The starting design was a helical minibinder of 85 residues, modelled with its first helix lying across the B5 domain of the phenylalanine--tRNA ligase beta subunit from Lactiplantibacillus plantarum. Nothing here was measured; every structure and outcome was computed.

Target sequence: VQPTTVTIDLARINHVLGTELSLDTVSDIFKRLDFPTVVANETFTVTVPSRRWDIHIPADLIEEIARLYGYDNLPA

Starting binder sequence: SSARSRRRRLRLKFLRRRLRQLIALAKEHGFATELAPYLEMSDAEFDAHIGEIMAYLREHRAEFVAFAEKHGLSVESFDRLLEAQ

Computed backbone of the complex, before any changes:
Amino acid sequence: VQPTTVTIDLARINHVLGTELSLDTVSDIFKRLDFPTVVANETFTVTVPSRRWDIHIPADLIEEIARLYGYDNLPA
Amino acid sequence: SSARSRRRRLRLKFLRRRLRQLIALAKEHGFATELAPYLEMSDAEFDAHIGEIMAYLREHRAEFVAFAEKHGLSVESFDRLLEAQ
Repeated sequence: VQPTTVTIDLARINHVLGTELSLDTVSDIFKRLDFPTVVANETFTVTVPSRRWDIHIPADLIEEIARLYGYDNLPA
Repeated sequence: SSARSRRRRLRLKFLRRRLRQLIALAKEHGFATELAPYLEMSDAEFDAHIGEIMAYLREHRAEFVAFAEKHGLSVESFDRLLEAQ
């Protein structure tokens, strides 16, 4: 079974979450998830293992970012 | 405040997406097909039924865990979903 490749740019992540996360912060989150990630032009290309039935589109990655960053840390 | 309302709406959006993914995946495998009609609902209608969907998932947890294990799917992702408000 093939892993899923998902692409999302930093600006969209911050727009949806209302944050000003750095490339390094988001990259660290993907590293903590053990998702191989390539960064170019502030765009993440993320490889997600097939066992993660819950991650297939950019919105799914945004949810994981929110969860690991901490919902309480998102702007009020 | 509107900022707290924004976070609540974001969590709701995420929960709705996760539930739809699970129901669709289960339907694809002929499992828990009584939930399939929820996929036909608009966002607003779906949101009104989230409580009963969550109750069903909690009641049938062992069956969903077995389903996930059978297909090599993340049980942790399923259990995390059950912990949602």

Along that helix, binder Arg7 hydrogen-bonded to the target's backbone, Phe14 rested on target Ile62, Glu63 and Tyr71, and Arg18 formed salt bridges with target Asp60 and Glu63. Binder Gln21, Leu22 and Leu25 gathered around target Trp53, joined by Leu73 from a binder loop and Ser77 from the fourth helix. Each step mutated the best design so far, called the template.

The first step was R80S. Binder Arg80 lay against target Arg67 and near Arg52, both positive like itself. With R80S, the binder was expected to bind about as tightly. Serine only grazed Arg67, so any relief from repulsion may have been offset by lost packing.

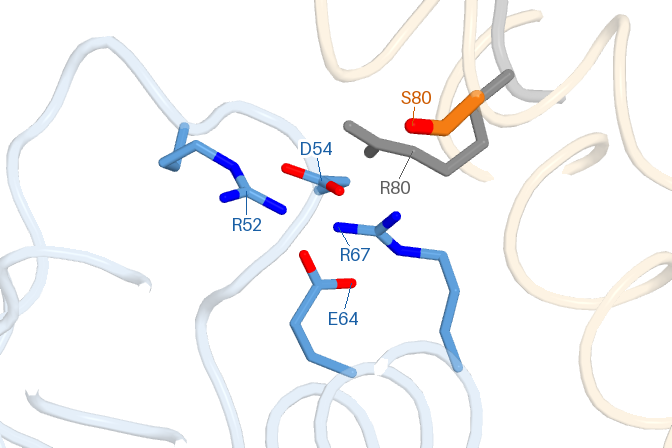
R80S near target Arg52 and Arg67, with the old side chain gray, the new one orange and target residues blue. Here and below, any dashes link polar atoms that lie close in one sampled model; some don't hold up in repeat predictions, and the text doesn't count them.

A68L changed an alanine in the third helix that had no steady contact with the target. The model indicated a stronger interface, and this design became the template. Leu68 reached target Trp53, probably covering aromatic surface that a methyl group could not.

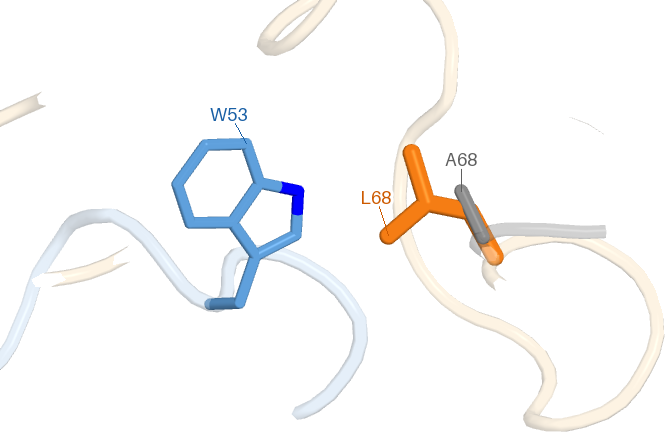
A68L beside target Trp53.

Q21R and L73I came together. Binder Gln21 touched target Trp53 and hydrogen-bonded to Asp60 and the Asp54 backbone, while Leu73 met target Arg51 and Trp53. The main finding was a far weaker predicted interaction. Arg21 formed a salt bridge with Asp60, but Ile73 lost Arg51 and binder Leu68 left Trp53. Disturbed packing may have outweighed the charge pair, though neither mutation was isolated.

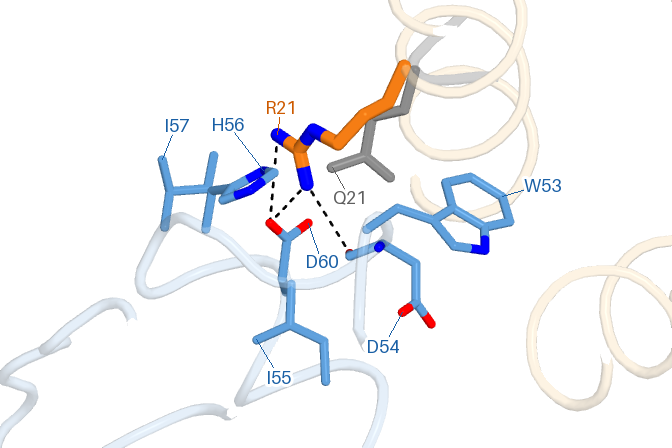
Q21R among target Trp53, Asp54, His56 and Asp60.

R6W and E76Y followed. Binder Arg6 hydrogen-bonded to the backbone of target Leu17 and Pro75; Glu76 had no lasting partner. With both mutations, the binder was expected to bind less tightly. Trp6 lay on target Val16 and Leu17, and Tyr76 bonded to target Arg67. Losses elsewhere, including the bond from binder Gln21 to target Asp60, may have cost more.

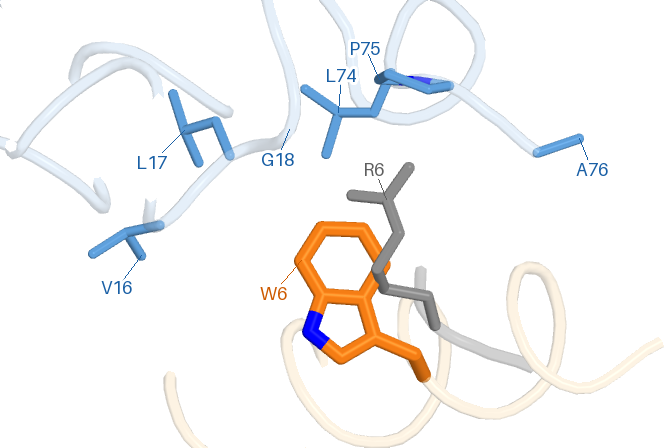
R6W near target Val16, Leu17 and Pro75.

R6F and L73F replaced the same backbone-bonding arginine and the loop leucine on target Arg51 and Trp53. The model suggested a slightly stronger interface, and both entered the template. Phe6 met target Leu17 and Leu74, while Phe73 lay on Trp53. Aromatic rings plausibly suited these nonpolar surfaces, but their contributions could not be separated.

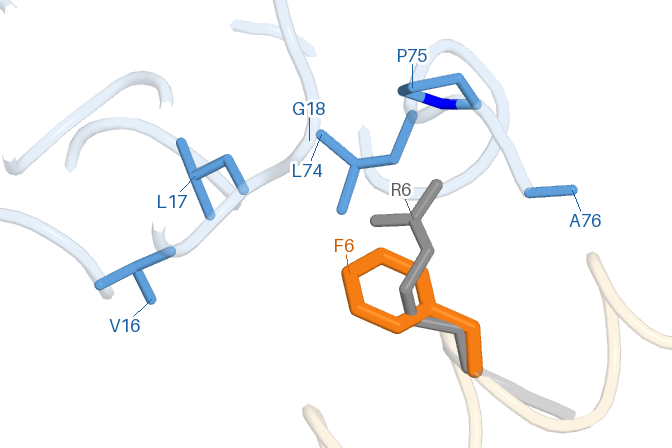
R6F near target Leu17 and Leu74.

F6R was paired with S74D. Binder Phe6 rested on those target leucines, and the Ser74 backbone hydrogen-bonded to target Arg51 and Trp53. The net effect was a predicted interaction of similar strength. Arg6 merely brushed the target, while Asp74 kept the backbone bonds and added a salt bridge to Arg51. A loss and a gain may have cancelled.

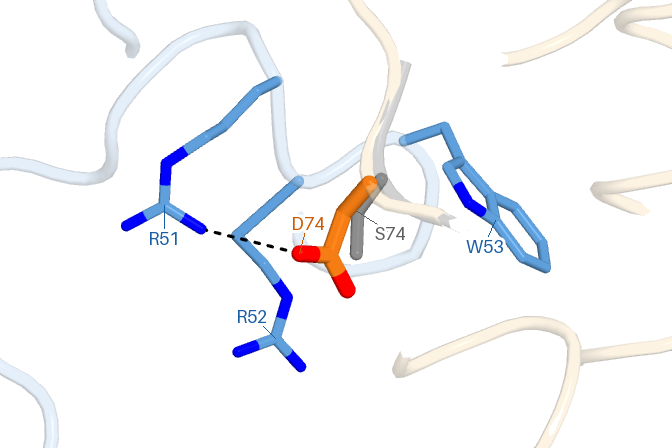
S74D beside target Arg51, Arg52 and Trp53.

F6V alone replaced the ring lying on target Leu17 and Leu74. With valine there, the binder was expected to bind less tightly. Val6 made no steady contact, presumably being too short, and binder Arg7 lost its bond to the Leu74 backbone.

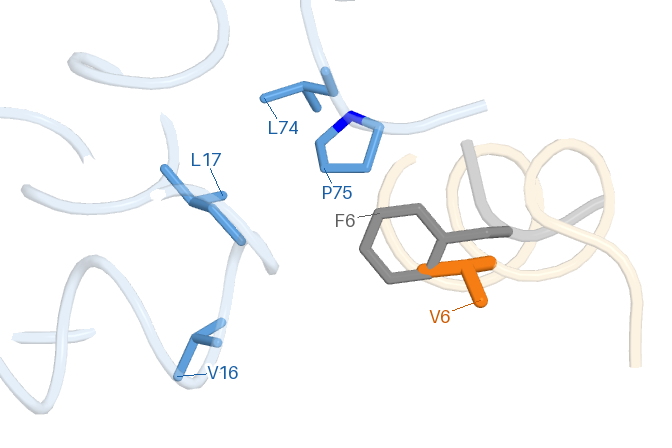
F6V near target Leu17 and Leu74.

The next step combined R18K and S77P. Binder Arg18 paired with target Asp54, Glu63 and Glu64 but lay near target Arg52; Ser77 hydrogen-bonded to Arg52 and Asp54 and touched target Trp53. According to the model the interface strengthened, and both mutations were carried forward. Lys18 kept salt bridges to Asp54 and Glu63 and reached Trp53, while Pro77 settled against Arg52, Trp53 and Asp54. Closer packing and less repulsion from Arg52 were plausible reasons.

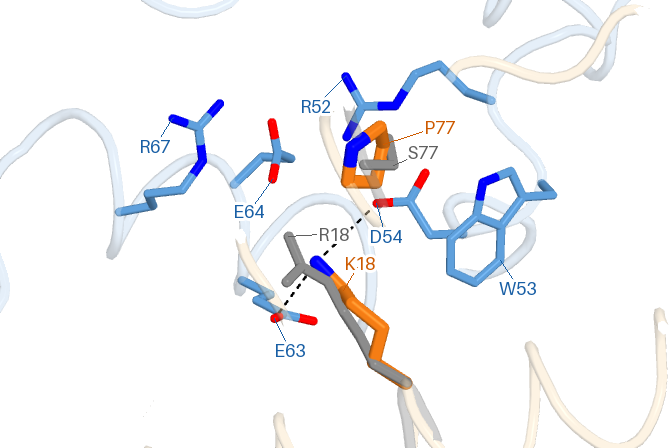
R18K and S77P among target Arg52, Trp53, Asp54 and Glu63.

F6L and F14L exchanged binder Phe6, on target Leu17, and Phe14, on target Ile62, Glu63 and Tyr71. The upshot was a weaker predicted interaction. Leu6 had no stable contact and Leu14 retained only Glu63, suggesting that hydrophobicity could not substitute for the reach of a ring.

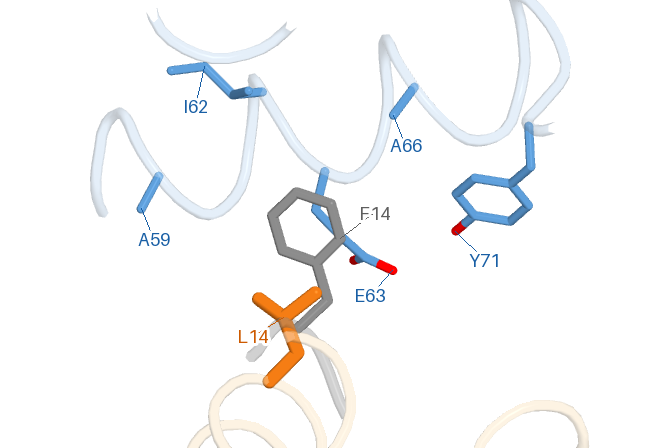
F14L facing target Ile62, Glu63 and Tyr71.

P77K replaced the proline set against target Arg52, Trp53 and Asp54. With lysine there, the binder was expected to bind about as tightly. Lys77 formed salt bridges with target Asp54 and Glu63, but binder Lys18 traded Asp54 for Asp60 and left Trp53. Those shifts may have offset the gain.

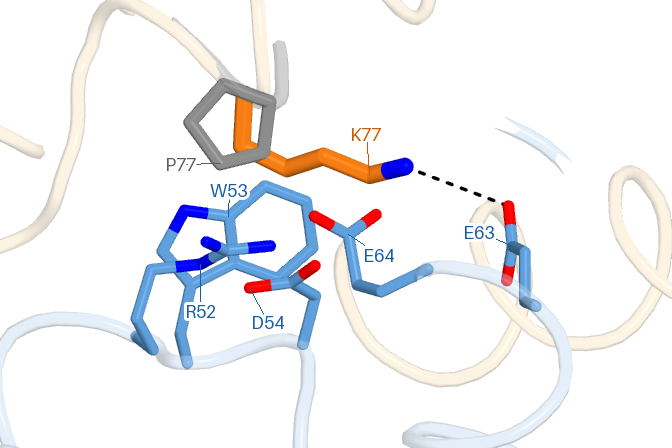
P77K near target Trp53, Asp54 and Glu63.

R8E and P77A altered an arginine without steady target contact and the same proline. The model left the interface about as strong. Glu8 also stayed clear of the target, and Ala77 touched only target Trp53, which suggested that proline's wider contacts were dispensable.

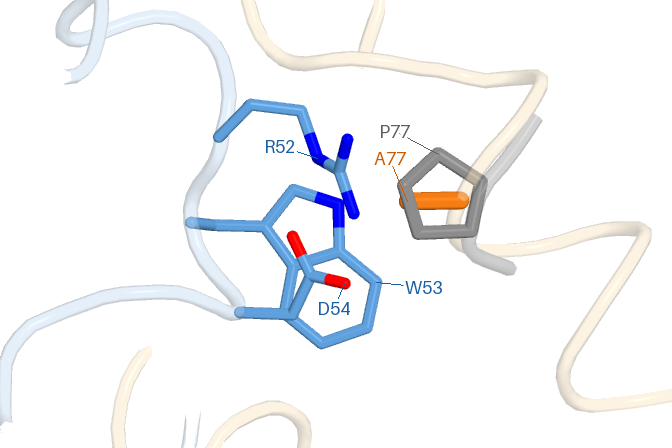
P77A beside target Arg52, Trp53 and Asp54.

K18Y and L22V changed two binder residues on target Trp53, the lysine also pairing with target Asp54 and Glu63. What stood out was a much weaker predicted interaction. Val22 still met Trp53, but Tyr18 touched only Asp54. Removing a positive charge from this acidic patch was a likely cause, although the shorter valine could have contributed.

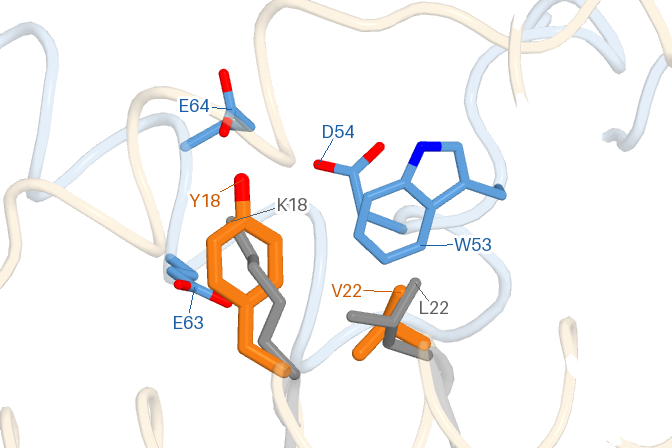
K18Y and L22V near target Trp53, Asp54 and Glu63.

F14S replaced the ring spanning target Ile62, Glu63 and Tyr71. With this mutation, the binder was expected to bind less tightly. Ser14 hydrogen-bonded to Glu63, apparently too little compensation for the lost nonpolar packing.

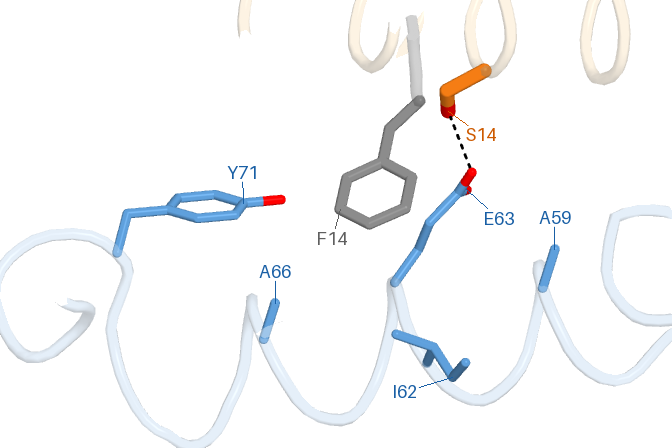
F14S facing target Ile62, Glu63 and Tyr71.

R17L changed binder Arg17, which leaned on target Ile57 and formed a salt bridge with Asp60. In the model, the interface kept roughly its strength. The new leucine only skimmed target Ala59, so that salt bridge probably added little, as often happens when water competes for the charges.

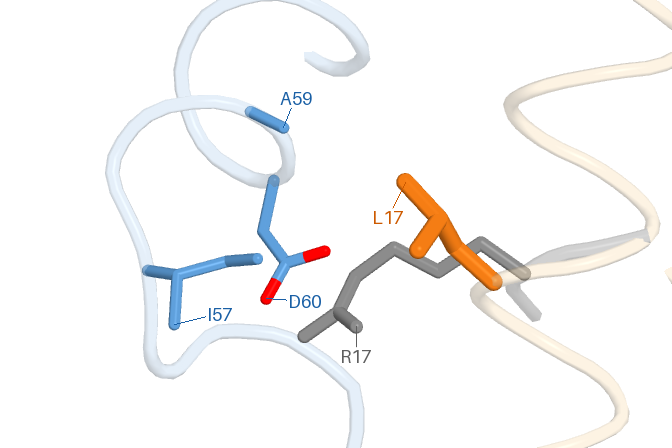
R17L near target Ile57, Ala59 and Asp60.

F73W and S74Y altered neighboring loop residues that both engaged target Arg51 and Trp53. The result was little change in the predicted interaction. Trp73 kept the same partners, and Tyr74 preserved the backbone bonds while reaching target Arg52. The loop's reliance on backbone bonding may have explained this tolerance.

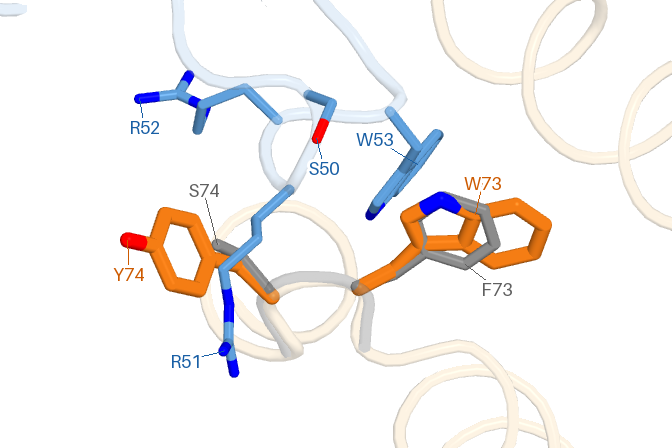
F73W and S74Y beside target Arg51, Arg52 and Trp53.

S74W alone replaced the serine, which bonded to target Arg51 through side chain and backbone, and to Trp53 through backbone. With tryptophan there, the binder was expected to bind less tightly. Trp74 kept the backbone bonds and reached target Arg52, while binder Arg7 lost bonds to target Tyr71 and Asp72. The previous step showed these changes too, so the contacts did not explain the difference.

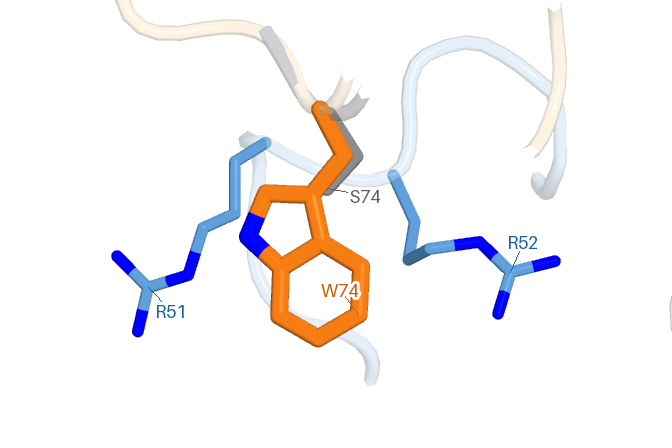
S74W beside target Arg51 and Arg52.

P77E returned to the proline on target Arg52, Trp53 and Asp54. The model gave an interface of much the same strength. Glu77 retained that packing and paired with Arg52, but sat near target Asp54 and Glu64, so attraction and repulsion may have balanced.

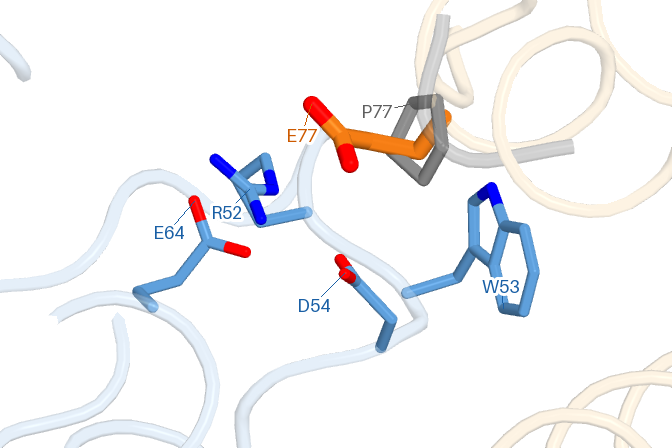
P77E among target Arg52, Trp53, Asp54 and Glu64.

L68F and F73L swapped two binder side chains on target Trp53, of which Phe73 also touched target Arg51. The predicted interaction was probably weaker. Both new residues kept the old partners, but binder Lys18 left Trp53 and Phe14 left target Ile62, hinting at a less snug fit overall.

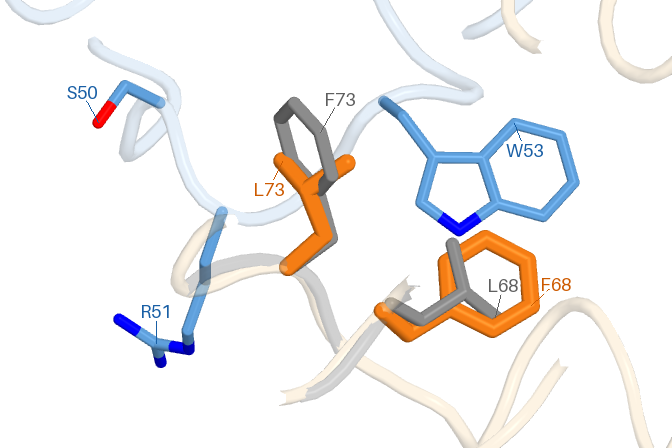
L68F and F73L near target Arg51 and Trp53.

K18R and Q21R changed the lysine paired with target Asp54 and Glu63 and the glutamine bonded to target Asp60, both touching target Trp53. With these arginines, the binder was expected to bind less tightly. Arg18 retained only Glu63, while Arg21 formed a salt bridge with Asp60 and binder Arg17 lost its own. The larger groups may have fitted poorly and competed for acidic partners.

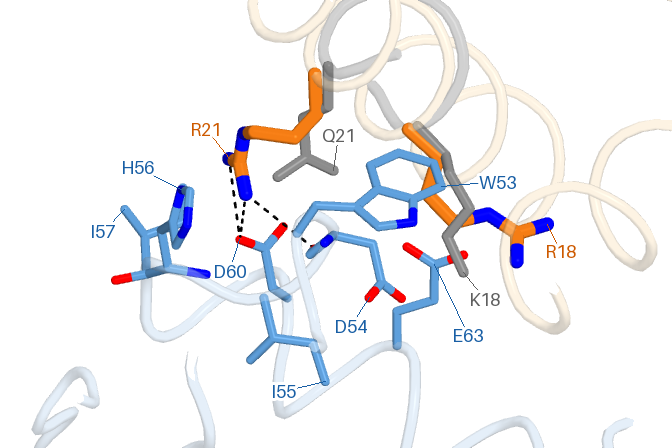
K18R and Q21R among target Trp53, Asp54, Asp60 and Glu63.

The best design overall carried R6F, R18K, A68L, L73F and S77P. It was predicted to bind far better than the starting design, and its interface was modelled with confidence.

Final binder sequence: SSARSFRRRLRLKFLRRKLRQLIALAKEHGFATELAPYLEMSDAEFDAHIGEIMAYLREHRAEFVAFLEKHGFSVEPFDRLLEAQ

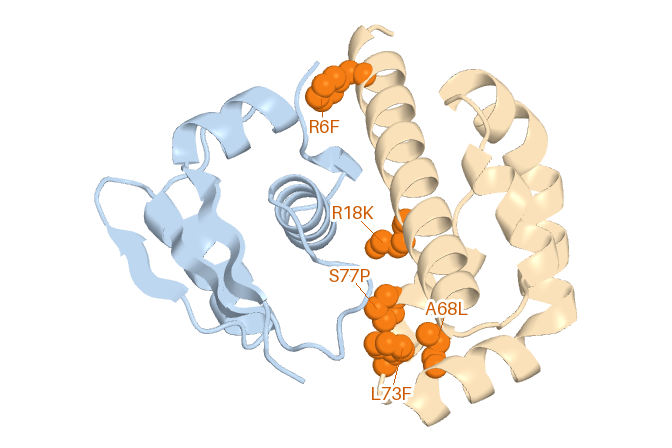
The final complex, with the target pale blue, the binder pale orange and side chains that differ from the start as orange spheres.

The predictions favored a binder that surrounded target Trp53 with nonpolar side chains: leucines at binder positions 22, 25 and 68, and an aromatic ring at 73. Of these, only Leu68 was tested alone. Beside the target's Asp54, Asp60 and Glu63, they favored designs with lysine at binder position 18 and glutamine at 21. Phenylalanine suited binder position 14, against target Ile62 and Tyr71, and position 6, against target Leu17. Binder Arg7 and Ser74 supplied hydrogen bonds to the target's backbone.

The predictions argued against small or aliphatic replacements for Phe6 and Phe14, against tryptophan at binder position 74 and, on the evidence of paired mutations, against tyrosine at 18 or arginine at 21. Binder positions 17, 77 and 80 tolerated the substitutions tried, and a new salt bridge was no guarantee of tighter predicted binding.